# Mutating a minibinder against eukaryotic translation initiation factor 4E

The target is eukaryotic translation initiation factor 4E.

Target sequence: MKSPPAQAAPYPGMQQKYFLTAIIFFRWALWFFKNDKSKTWQANLRLISKFDTVEDFWALYNHIQLSSNLMPGCDYSLFKDGIEPMWEDEKNKRGGRWLITLNKQQRRSDLDRFWLETLLCLIGESFDDYSDDVCGAVVNVRTKGDKIAIWTTECENRDAVTHIGRVYKERLGLPQKIVIGYQSHADTATKSGSTTKNRFVV

Starting binder sequence: RNLLEPMIRLTHSVLLNPAIREPEDFEEIRGEYAAFLQSLVDQGLMTPAEMAAHIAEFERAFEAEMARRRRQ

Predicted complex (target, then binder):
Amino acid sequence: MKSPPAQAAPYPGMQQKYFLTAIIFFRWALWFFKNDKSKTWQANLRLISKFDTVEDFWALYNHIQLSSNLMPGCDYSLFKDGIEPMWEDEKNKRGGRWLITLNKQQRRSDLDRFWLETLLCLIGESFDDYSDDVCGAVVNVRTKGDKIAIWTTECENRDAVTHIGRVYKERLGLPQKIVIGYQSHADTATKSGSTTKNRFVV
Amino acid sequence: RNLLEPMIRLTHSVLLNPAIREPEDFEEIRGEYAAFLQSLVDQGLMTPAEMAAHIAEFERAFEAEMARRRRQ
């Protein structure tokens, strides 16, 4: 029996030799949003990096701040290369999102582990044949409650949307009695209030 | 925070991505996975027996995916 290994942490000290290159999958882009009221929304959105290997993903993840350590008003977004993290993008405008809402206590207990699991679902293409419908994911850090969402390209693809939602709920380890909802971006954009209808629930 | 298990899970999933893998790819992707796991063994983070178990699981997952495709 080898000695128990030290627990790894997401920090710059992790050695590159733990990872191998040459893994081929989609190129992903990680974006950051910082709420600066003196700037437009677009000026506040910044591309951090793109990656297309497991090694480069972990190097990036170990380098950046955990979501729980961001200032309120900040976002991370991970999207397939070529899809911008906004409703207006051609791949997003007919789509929607599976929305996870967290209460204030869950920032400490769940936010970072849910966000990492969301990233693993995207990069690992965990939704079988329906992974092609995934566009990206967003985490919003907010004083009133944090949010995480997976975005899909077509809200009318019932089989894809419901499969993605079921698998995602299971991967997050949410109890069966907890219900999560899917909202189309079009419905969200046309609502004047805070309540958007769920097209699907799981 | 322990990232070892997520790293193993992600590496497994990316190498076995069913959207891009064909039966003839198996020896190459098995070799890549084995090299990754061997690096963990060399660093004392995994035992050789644990490595063998991960390899066996990888092989079973590949065969299951190929069987699923034949039903398509």

Every structure and every effect on binding described here is a computed prediction, not a measurement.

## The hydrophobic center and binder helix 2

Round 1 combines L10K and L45M, and the pair ranks far lower than the starting design. Binder L10 in helix 1 normally rests against target V54, F57, W58, L120 and I123, whereas loop residue L45 has no stable contact. The variant yields no reliable binding geometry. Placing a charged lysine in so hydrophobic a site is the likely cause, although neither mutation is tested alone.

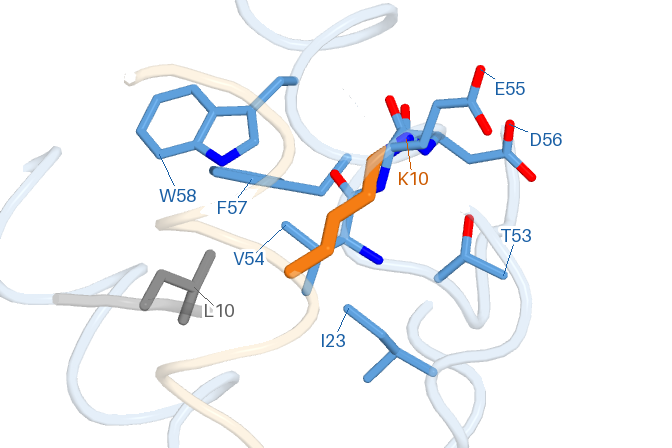
L10K overlaid on the earlier pose near target V54, F57 and W58, with the old side chain gray, the new one orange and target residues blue. Here and below, any dashes link polar atoms that lie close in one sampled model; some don't hold up in repeat predictions, and the text doesn't count them.

In round 2, Y33F underperforms in silico. Neither ring at this helix 2 position holds a lasting contact with the target. The binder shifts, but the contacts do not explain why removing the hydroxyl matters.

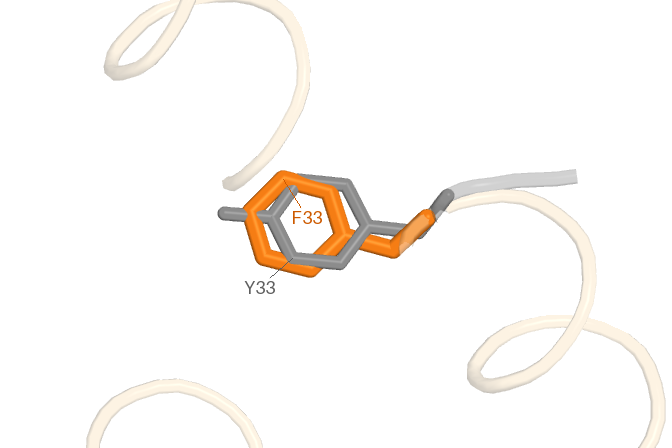
Y33F, with no target residue close enough to draw.

Q43R, in round 3, is predicted to be damaging. The helix 2 glutamine lies against target K17, while the arginine only grazes target Q16 in an altered pose. A positive charge may be unwelcome beside that lysine.

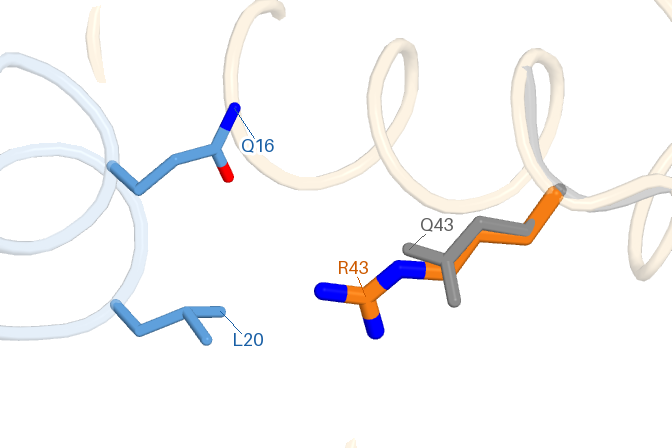
Q43R near target Q16 and L20, with the old binder overlaid on the new pose.

Round 4 tests F36H, which ranks lower. Both side chains reach from helix 2 to target L20, so the smaller, more polar histidine may simply be a poorer partner for a nonpolar surface.

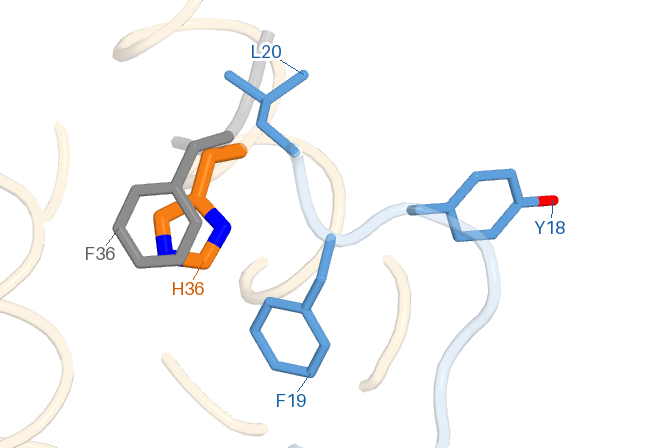
F36H beside target Y18, F19 and L20.

Round 5 pairs D25R with V41I and outperforms the starting design in silico by a wide margin. Neither loop position 25 nor helix 2 position 41 steadily engages the target, before or after. Elsewhere, binder S39 gains a hydrogen bond to the backbone of target Y18. The benefit appears indirect and cannot be assigned to either mutation. Both are carried forward in the running best.

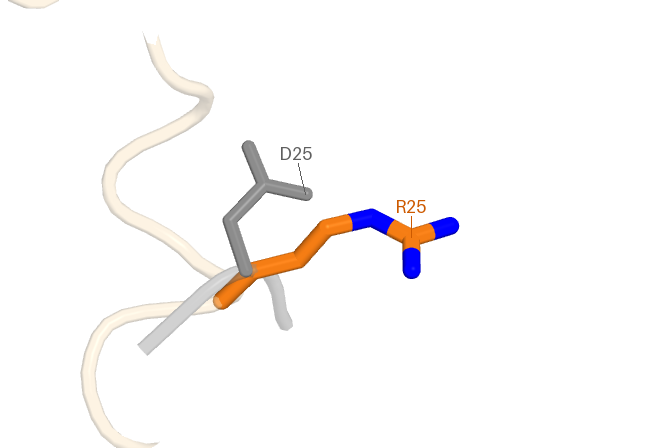
D25R, with no target residue within drawing range.

## The surface around target Y18, F19 and W58

M7Y and F36Y, combined in round 6, rank lower than the running best. In helix 1, binder M7 contacts target Y18 and W58, while its replacement contacts F19 and W58 and hydrogen-bonds to N62. Binder Y36 only brushes target Y18 and L20, where F36 lay against F19. As the pose changes, binder R21 gains a salt bridge to target E125, but binder L3 leaves target W58 and Y61. The new polar contacts apparently do not repay the lost packing.

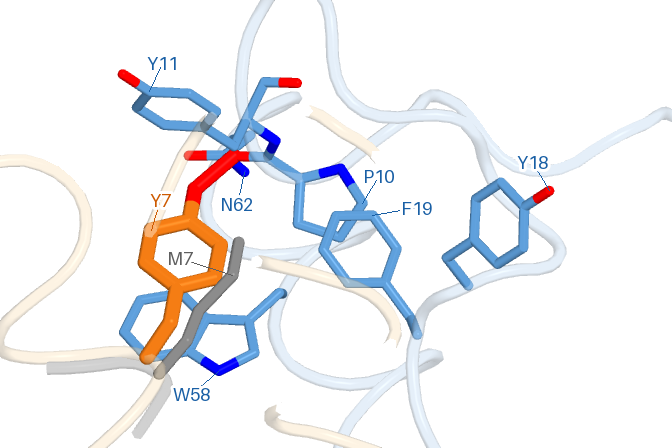
M7Y among target Y18, F19, W58 and N62.

Round 7 introduces F36L, and it underperforms in silico. The binder moves, and the leucine gives up target F19 for glancing contact with L20 and E55. Together with F36H, this suggests that hydrophobicity alone is insufficient and that ring size or shape matters.

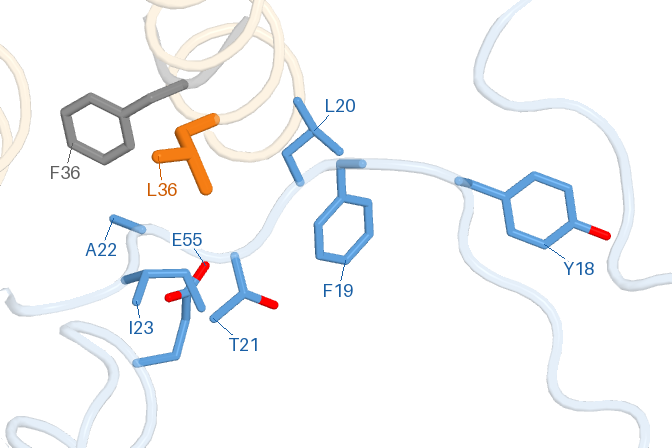
F36L near target F19, L20 and E55.

In round 8, R9N with A35W is predicted to be severely damaging. Binder R9 in helix 1 forms a salt bridge with target E117, despite the nearby positive charge of target R171. The short, neutral asparagine keeps no stable contact. In helix 2, A35 only skims target L20, whereas the tryptophan reaches M14 and F19. The binder shifts, and its P6 loses target L116. The missing salt bridge, the added bulk or both could be responsible.

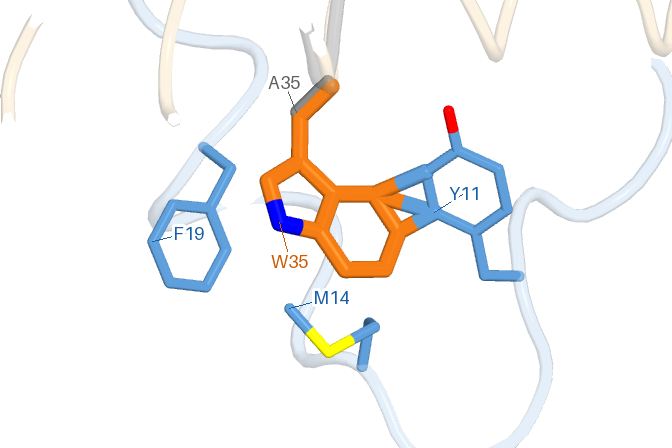
A35W near target Y11, M14 and F19, with the old binder overlaid on the new pose.

F36Y alone, in round 9, is predicted to be tolerated and is not kept. The tyrosine leaves target F19 and just reaches L20 in a shifted pose. Losing F19 is therefore not necessarily costly, and a six-membered aromatic ring may be what this position favors. The result also points to M7Y, alone or through the combination, as the liability in round 6.

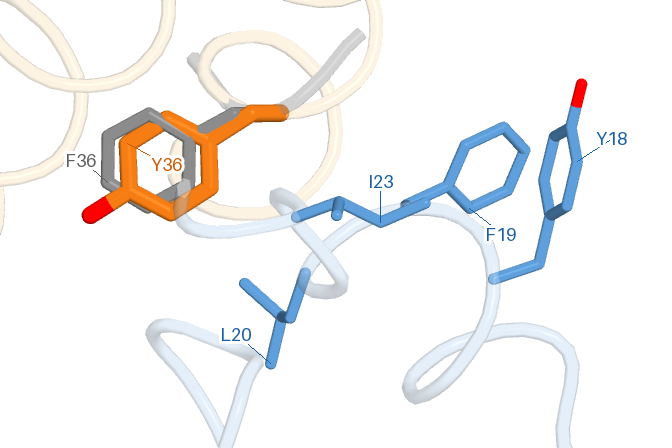
F36Y beside target Y18, F19 and L20.

## The binder's N-terminus and interface margins

Round 10 brings R1F, which ranks about level with the running best and is set aside. The terminal arginine contacts target L66, whereas the phenylalanine settles against D112, R113 and L116 as the binder shifts. A mobile chain end may gain little by exchanging one surface for another.

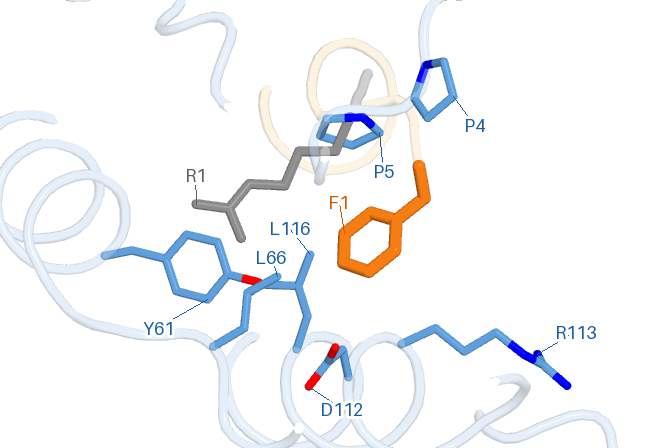
R1F with target L66, D112, R113 and L116.

P6S ranks lower in round 11. The helix 1 proline touches both target W58 and L116, but serine retains only W58, and the pose changes. Proline's compact nonpolar ring probably covers this hydrophobic patch better than a small polar side chain can.

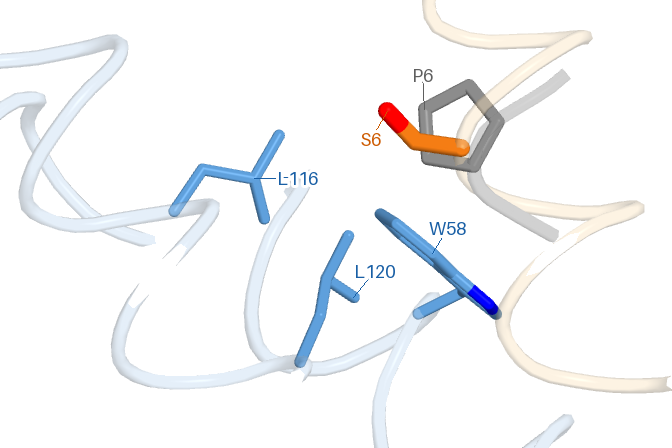
P6S near target W58, L116 and L120.

In round 12, A35L is predicted to be tolerated, leaving the running best unchanged. The alanine's faint contact with target L20 disappears as the binder moves, and leucine finds no stable partner. Modest extra bulk here seems neither useful nor obstructive.

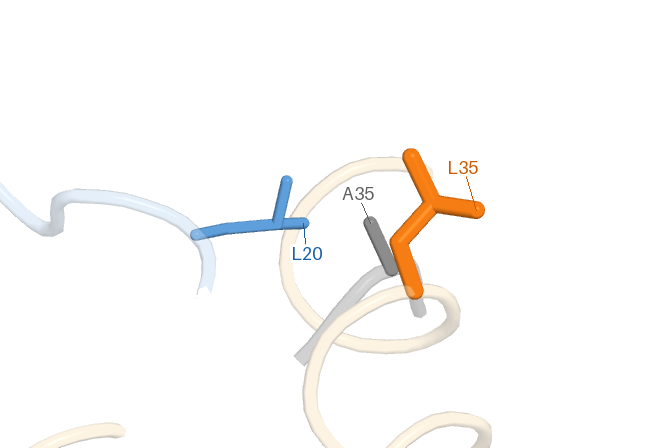
A35L beside target L20.

Round 13 tests M7F, which underperforms in silico. The ring keeps target W58 and exchanges Y18 for V54, while binder F36 loses target F19. Both variants with an aromatic residue at position 7 rank lower, suggesting that flexible methionine fits beside W58 better than a rigid ring.

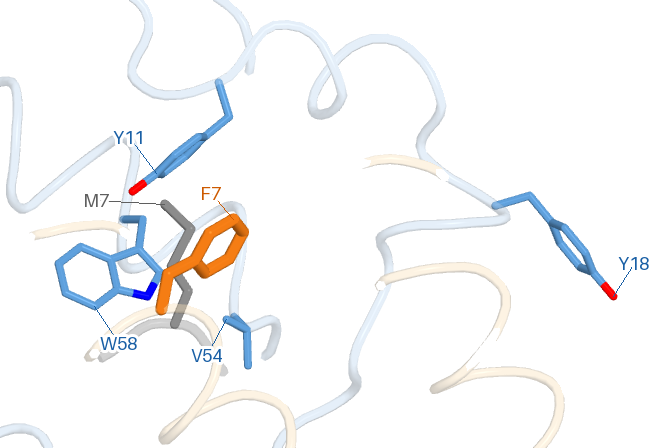
M7F among target Y11, Y18, V54 and W58.

I20A and L40F together make no appreciable predicted difference in round 14 and are not retained. Binder I20 in helix 1 contacts target F25 and F26, and binder L40 in helix 2 contacts target Y18. Neither replacement holds a contact in the shifted pose. These peripheral interactions may be dispensable, or offset by binder R21 now resting on target F25.

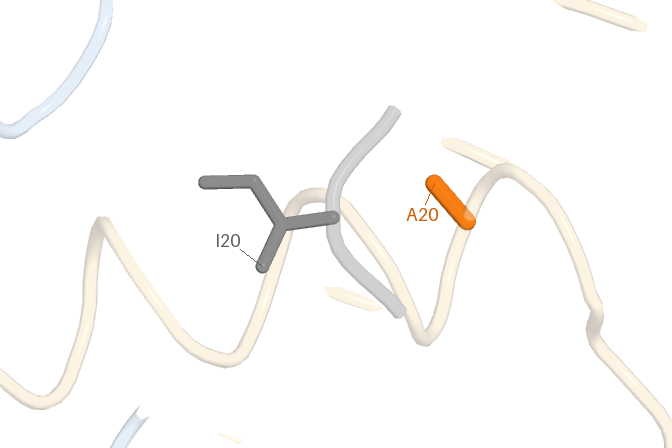
I20A with the old binder overlaid on the new pose and no target residue close enough to draw.

## Binder helix 1 and the flanking target loops

P18R, in round 15, is predicted to be advantageous. The helix 1 proline has no stable target contact, and the arginine only grazes target I23. In the adjusted pose, however, binder V14 meets target I24, and binder R21 lies against target F25 and forms a salt bridge with E125. Replacing proline may relax the backbone and help position R21.

Three contacts disappear: binder M7 with target Y18, binder V14 with target F25, and binder L15 with target I23. They also vanish in tolerated and damaging variants, so their loss says little about the outcome. P18R joins D25R and V41I in the running best.

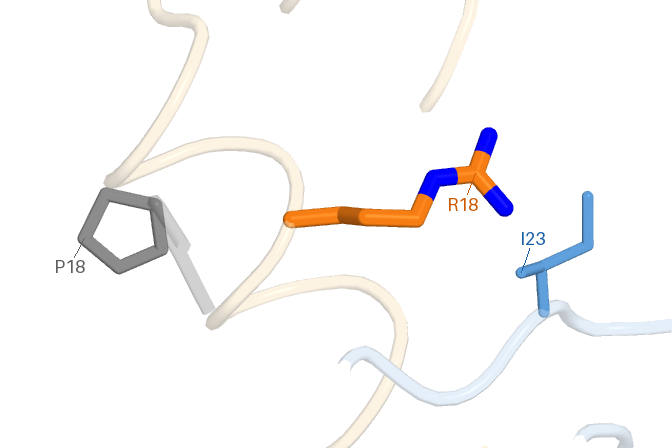
P18R near target I23, with the old binder overlaid on the new pose.

Round 16 combines R9Y and R21N, and the variant ranks lower. Binder Y9 contacts target L120 and R171 and hydrogen-bonds to S126 and R171, but cannot replace the salt bridge to E117. Binder N21 loses the bridge to target E125 and scarcely reaches F25, and the pose shifts. The new hydrogen bonds seem not to compensate for two lost charge pairs, though the mutations' separate costs are unknown.

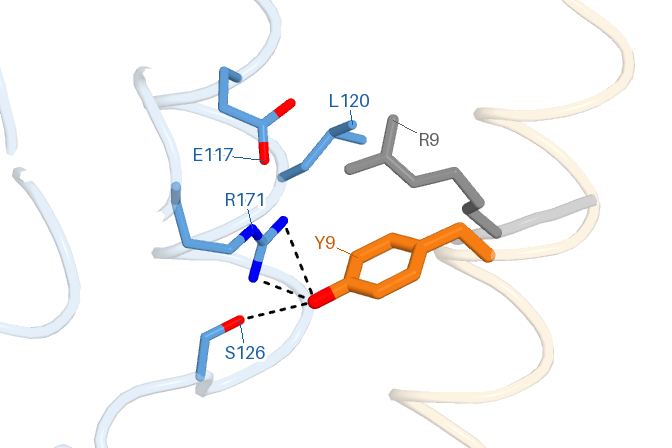
R9Y with target E117, L120, S126 and R171.

## Target residues 12–24 and the patch around I123

In round 17, Q43E is predicted to be tolerated and is not adopted. Binder Q43 has no stable contact in the running best, and glutamate only brushes target P12, G13 and M14. Binder E65 also ceases to lie near the like-charged target D129, without evident benefit. Position 43 thus accepts a negative charge here, whereas arginine was unfavorable in the starting design.

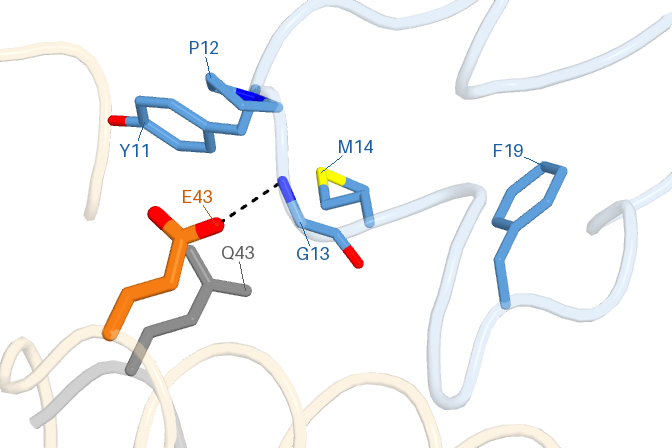
Q43E near target P12, G13 and M14.

V14M, in round 18, ranks far lower than the running best. The helix 1 valine sits against target I24, V54 and I123. Methionine keeps I24 and I123 but loses V54 and spreads onto A22, I23 and G124. Reaching more residues does not ensure a better fit, and the longer side chain probably crowds a site suited to compact valine.

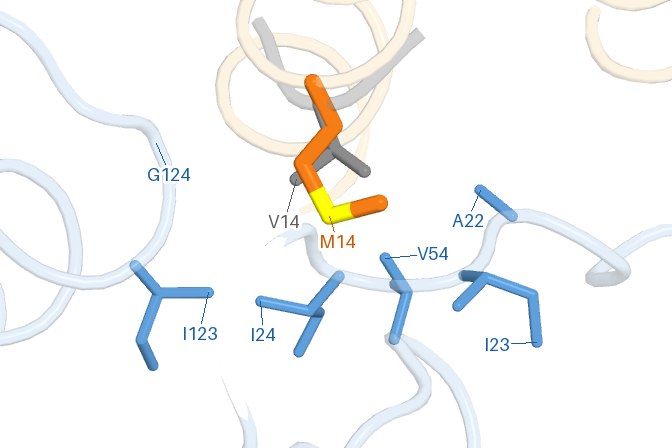
V14M among target A22, I23, I24, V54, I123 and G124.

## What the target favors

The best design carries P18R, D25R and V41I. It ranks far higher than the starting design, and its interface is predicted with confidence.

Final binder sequence: RNLLEPMIRLTHSVLLNRAIREPERFEEIRGEYAAFLQSLIDQGLMTPAEMAAHIAEFERAFEAEMARRRRQ

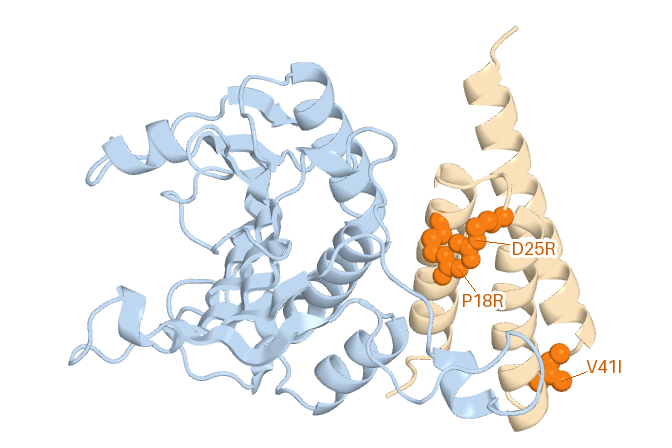
The final complex, with the target pale blue, the binder pale orange and side chains that differ from the start as orange spheres.

The predictions favor a closely fitted nonpolar face on binder helix 1. Binder L10 occupies the patch formed by target V54, F57, W58, L120 and I123, with compact V14 beside it. Binder L3, P6 and flexible M7 surround target W58.

Around this core, the models favor arginines at binder positions 9 and 21, paired with target E117 and E125. Binder R68 also pairs with target D129, and binder N17 hydrogen-bonds to the backbone of target G124, although neither was mutated. Phenylalanine or tyrosine is preferred at binder position 36, despite its lack of a stable contact in the final model. The retained mutations make little direct contact and probably act by positioning other residues.

The predictions argue against a longer side chain at binder position 14, a ring at 7, serine at 6 and, probably, charge at 10. They also disfavor trading salt bridges or snug packing for additional contacts at the margins.